The target was SixA, a bacterial phosphohistidine phosphatase. The site was an exposed strand near its C-terminus, together with a neighboring helix and residues from its N-terminus.

Target sequence: MRLYLVQHGKSLSEAEDPRRPLSPEGREETQRMADWLRELGIRVPEIWHSTKLRARETAEILAEALGARTVEKEGLAPLDDPLPVAEVLKDRAEDLLIAGHLPFLSRLTSLLLTGDPEKEVVKFRFSGCLALLREDFWRMDWFLKPELRR

Starting sequence of the 94-residue minibinder: MLKEDDEVIVELQRPLKGGRYLSLVLYLSKGKLYAGFYERNAEGNILTYSEESDKKKVRKLLEKYARYIPKANAQAPKVFMSVFNKLSKELKKQ

A model of the two together, with the target as the first chain:
């Protein structure tokens, strides 16, 4: 079973827009990541996202490219405890993508890989995609950052 | 060798026994694209490494890394090769 973790794309500041939608740059970088994943033949049946607009917009871009449906989930907010999600993933058979936030995604990753949510093992990037693989236990498979800008 | 201020594009990782792990990193250093194959201890210190920038030699590094992965489900090598080929083409246009 593969779990893909994507930090939401760059978003507007609260001063620019209190809803904090994806910025033009964030949309572009997320679209490029989505296109890369599609070209690689990566598919998931569904994409979970938090209630935040920036996470929903990220999930929507990825879902269109990957043929997934989006599912809004409670418990994926930046400061939520990763443990309930880790327990749900323990026996999940289907591949999944989660579009979310820091520090939540970092803490979830660290919890799955080491058992310690506070031991940072991956430095996420906006619109970056981390692939974790569960065999007997969880392992990092790969991490892909958004395409280089000239 | 990968330096702190180099730009990492793709990193593959595969655990070994005793907390050691392999990583294959595609990175940009001073405008040039490199592949680095590293064995690290649990603390992340490099035990051994190889580095290439030539396309044929980079493919050999990828093949070396792929020997540690079940062949039927080797997504990570496909990700690495796809990104390497794409970025090599983009850099030649510049």

The binder began with its first strand paired against target D141, F143 and K145, and its second helix lying across target W36, L40 and W142. All structures and binding effects here were computed, and none was tested experimentally.

The V10L swap seemed to help predicted binding, and it became the running best. On the binder's first strand, valine had only grazed target F143 and L144, whereas leucine packed against W142 and L144. Its extra carbon probably let it reach further into this hydrophobic patch.

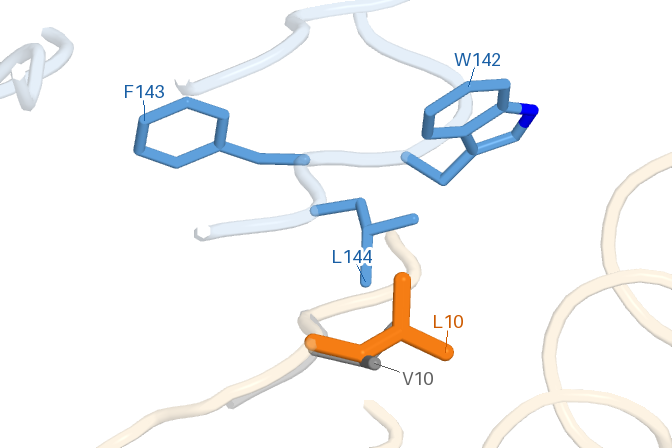
V10L beside target W142, F143 and L144, with the old side chain gray, the new one orange and target residues blue. Only one of the repeated predictions is pictured each time, with dashes for its possible hydrogen bonds; the text counts only contacts that most of the models share.

With L10M/L12A/V79L, the binder was predicted to hold about as tightly as the running best, which stayed in place. Binder M10 kept leucine's partners, A12 met target W142, and L79 on the second helix added target L144 to its contacts with L40 and W142. These hydrophobic replacements seemed tolerable as a group.

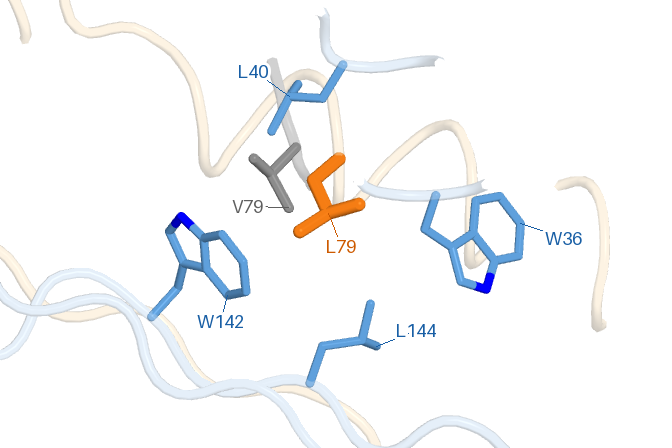
V79L with target W36, L40, W142 and L144.

E11F/Q13Y was probably a neutral change in the models and was not kept. Both strand positions still touched target M140 and held their backbone hydrogen bonds to F143 and D141. Binder F11 added packing against target F143, but binder P15 left target R139.

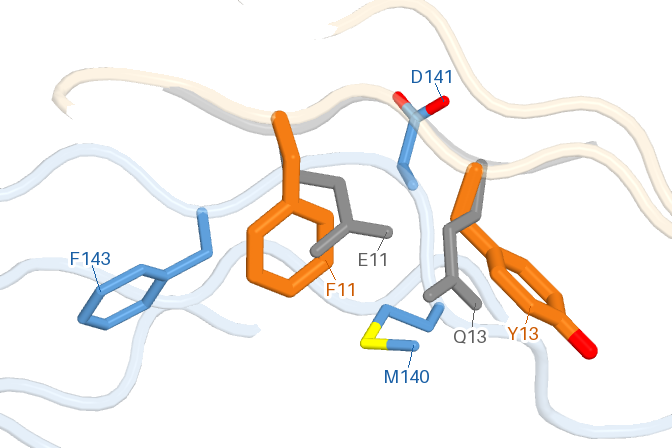
E11F/Q13Y with target M140, D141 and F143.

Once E11A/Q13T/K86M was introduced, predicted binding became far weaker, and the mutant was dropped. The binder shifted, and its positions 9, 11 and 13 lost their backbone bonds to the target strand. On the helix, M86 still touched target W36 but could not form lysine's salt bridge to E39. The lost pairing was a likely cause, though no single swap could be blamed.

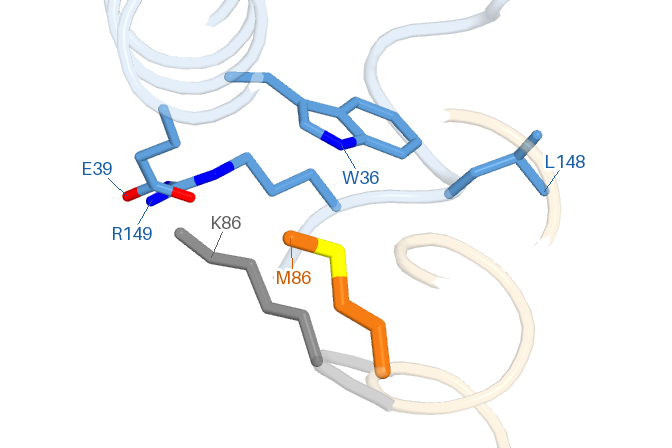
K86M with target W36, E39, L148 and R149.

The L12Y/Q13Y pair seemed to hurt predicted binding badly and was discarded. No reliable bound arrangement emerged, leaving no new contacts to interpret. Because tyrosine at binder position 13 had been tolerated alongside E11F, suspicion fell on Y12, whose ring may have been too bulky where leucine had skimmed target D141 and W142.

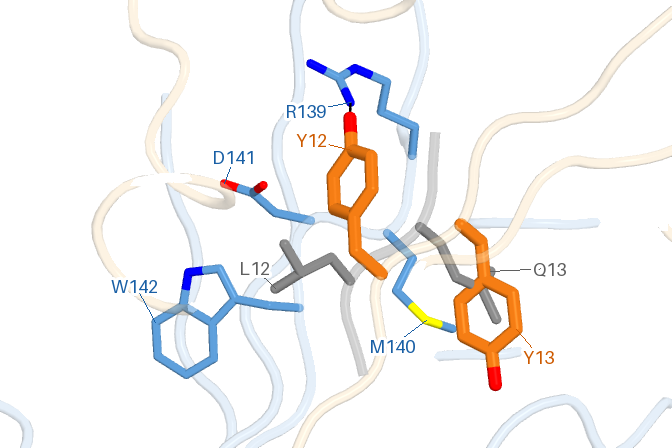
L12Y/Q13Y with target R139, M140, D141 and W142.

With L10F/Q13L, the binder was expected to hold much more loosely, so the running best stood. Binder F10 touched target W142, F143 and L144, but L13 lost the backbone bond to target D141 and binder P15 left R139. A rigid ring might have pried the strands apart, although the swap at 13 could also have contributed.

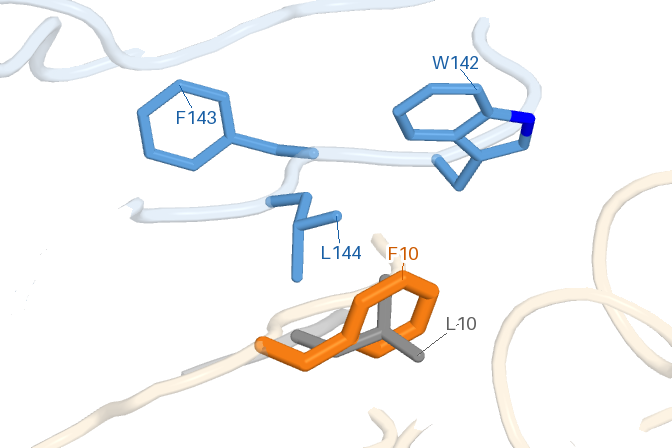
L10F with target W142, F143 and L144.

K89E was probably neutral for predicted binding and was left out. Neither lysine nor glutamate at this position on the binder's second helix made lasting contact with the target, which may explain why reversing the charge mattered so little.

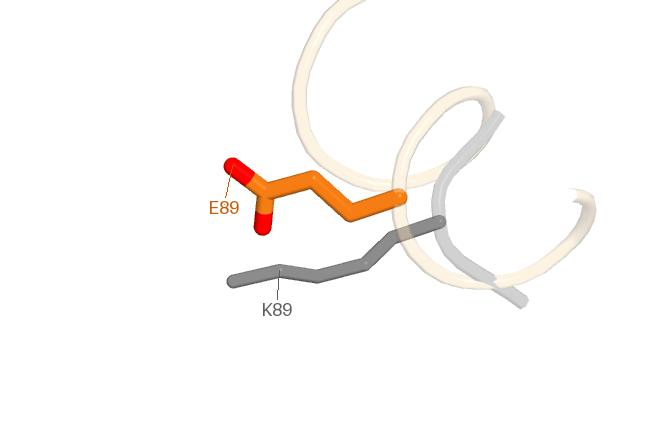
K89E, with no target residue near enough to draw.

Once L10F/V83A was introduced, the modeled binder became far weaker, and this mutant was also dropped. Binder F10 kept target W142 but lost L144, while A83 on the helix traded L144 for W36. Binder Q13, though unchanged, lost its backbone bond to target D141. Both mutants containing F10 had lost that bond, suggesting that the ring disturbed the pairing.

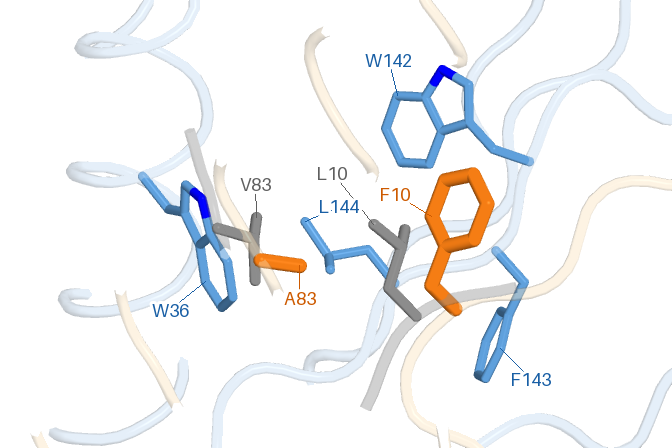
L10F/V83A with target W36, W142, F143 and L144.

The E7D/E11M pair seemed to improve predicted binding and became the running best. The shorter acid at binder position 7 formed a salt bridge with target K145 instead of R149. Binder M11 kept the backbone bond to target F143 and set a nonpolar side chain against M140, plausibly a better neighbor than glutamate. Either swap could have supplied the gain.

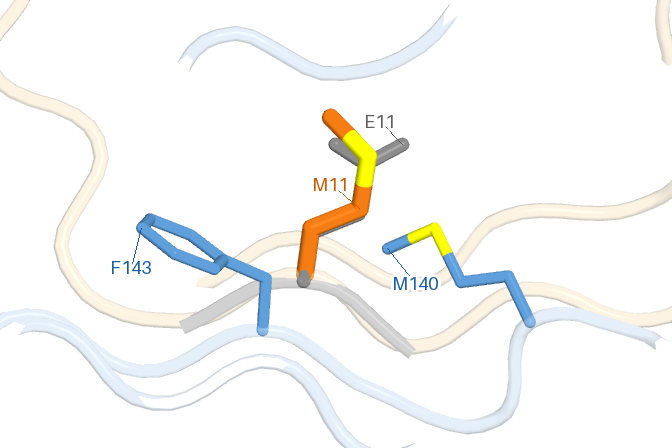
E11M with target M140 and F143.

With Q75E/V83A, the binder was predicted to hold as before, and neither swap was kept at this point. Binder E75, on the second helix, preserved glutamine's hydrogen bonds to target Y4 and W142 and formed a salt bridge with R2, but also sat near the negative D141. Binder A83 again exchanged target L144 for W36. Gains and losses may have canceled.

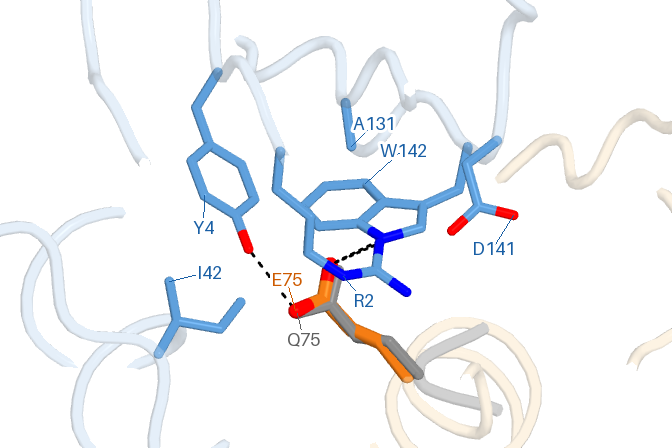
Q75E with target R2, Y4, I42, A131, D141 and W142.

A76V gave a much worse binder by prediction and was rejected. On the binder's helix, alanine had sat lightly against target D141 and W142, whereas valine met L40 instead. Binder Q75 lost its hydrogen bond to target R2, and binder N73 lost L133 and E135. The branched side chain probably did not fit, displacing this end of the helix.

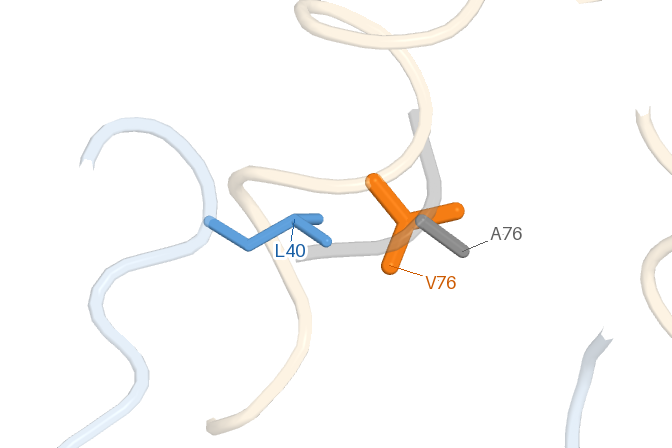
A76V with target L40, the old binder overlaid on the new pose.

Once M11I/N73S/S82F was introduced, predicted binding tightened, making this the running best. Binder I11 kept methionine's contacts, while S73 in the loop gave up target L133 and E135. The clearest addition was on the helix, where binder S82 had scarcely reached target L40 and F82 packed against W36, E39 and L40. Covering that largely nonpolar surface plausibly helped, though the swap was never tried alone.

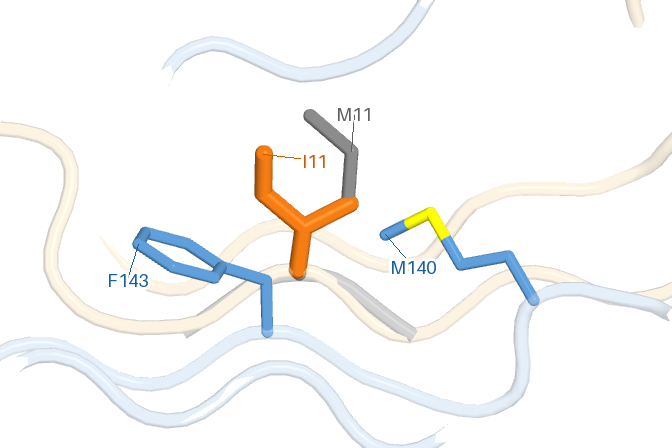
M11I with target M140 and F143.

The Q13K/L87I pair seemed to do nothing for predicted binding and was set aside. Binder K13 retained the packing against target M140 and the backbone bond to D141. On the helix, I87 reached target W36 and L148 where leucine had only brushed R32, yet the added contact brought no evident benefit.

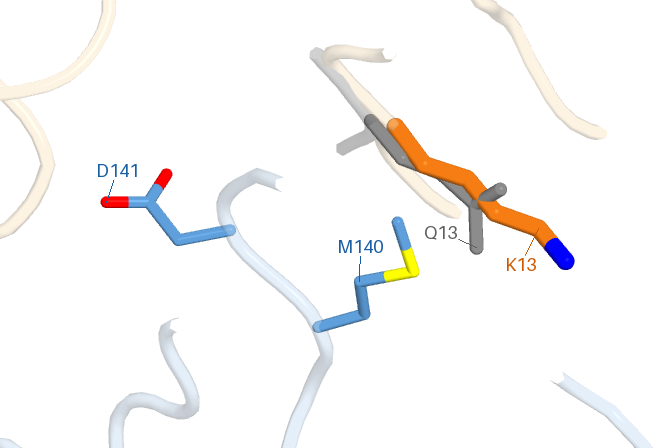
Q13K with target M140 and D141.

With I11V, the binder was expected to hold much as before, so isoleucine stayed. Valine kept both the packing against target M140 and the backbone bond to F143. Both residues branch at the beta carbon and suit strands, and isoleucine's extra carbon appeared dispensable.

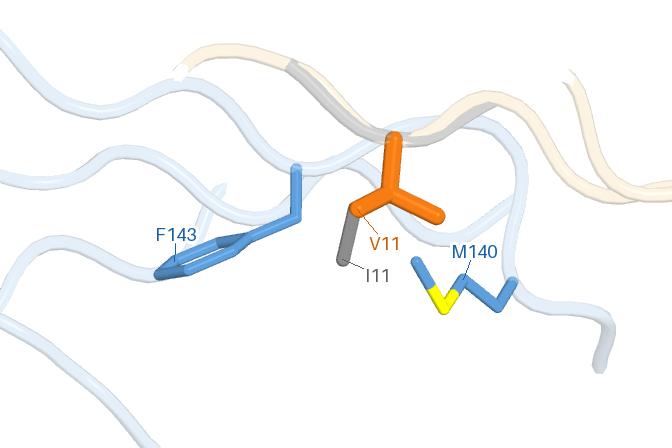
I11V with target M140 and F143.

Y68A/Q75E was probably a better binder, according to the models, and became the running best. Binder E75 again bridged to target R2 and hydrogen-bonded to Y4 and W142, despite nearby D141. Loop position 68 had no lasting target contact before or after, but binder A72 gained contacts with target R2 and E135, and binder S73 bonded to R139. Since Q75E had been neutral alongside V83A in an earlier background, the salt bridge could not take sole credit. Removing the tyrosine may have let the loop settle differently.

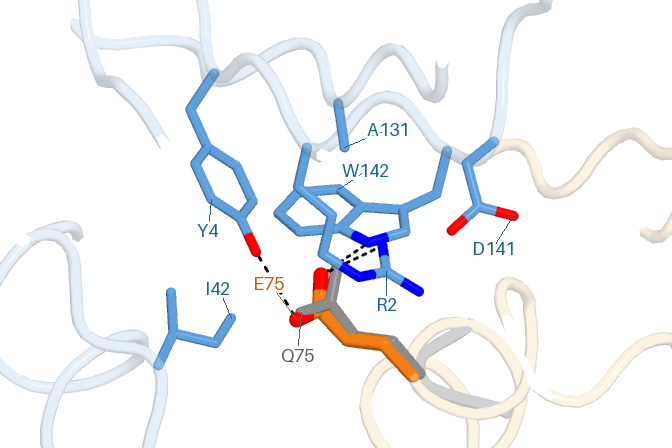
Q75E with target R2, Y4, I42, A131, D141 and W142.

Once R67S was introduced, the binder was predicted to be neither tighter nor weaker, and the swap was not kept. This loop position stayed clear of the target with either side chain. Binder D7 picked up contacts with target R149, without an apparent effect overall.

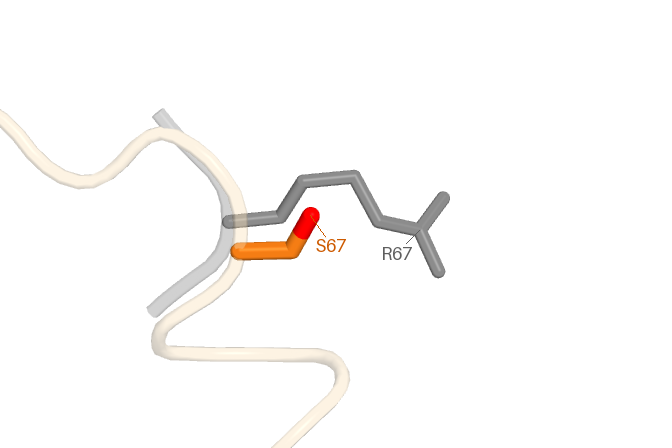
R67S, with no target residue within drawing range.

The best design overall was therefore the Y68A/Q75E mutant, which carried E7D/V10L/E11I/Y68A/N73S/Q75E/S82F relative to the start. It was predicted to bind far better than the starting design, with a confidently modeled interface.

Final sequence: MLKEDDDVILILQRPLKGGRYLSLVLYLSKGKLYAGFYERNAEGNILTYSEESDKKKVRKLLEKYARAIPKASAEAPKVFMFVFNKLSKELKKQ

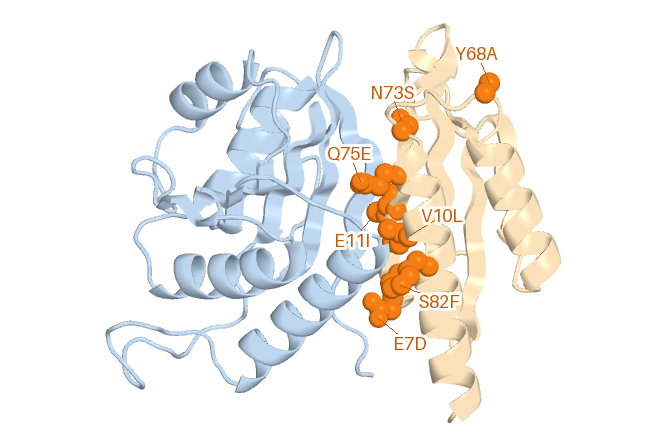
The final complex, with the target pale blue, the binder pale orange and side chains that differ from the start as orange spheres.

Taken together, the predictions favored an intact strand pairing, with the backbone of binder positions 9, 11 and 13 bonded to target K145, F143 and D141. They favored leucine at binder position 10 against target W142 and L144, and a nonpolar residue such as isoleucine or valine at 11 against M140. Along the binder's helix, the best design covered target W36, L40, W142 and L144 with V79, F82 and V83. Complementary charges framed this core: binder D7 by target K145 and R150, binder K86 by target E39, and binder E75 by target R2, where it also accepted hydrogen bonds from Y4 and W142.

The predictions argued most directly for keeping binder position 76 as small as alanine. With less certainty, because the swaps came in groups, they disfavored phenylalanine at 10, tyrosine at 12 and combinations that broke the strand pairing. Extra bulk appeared useful where there was open hydrophobic surface to cover, and costly where the two proteins already lay close.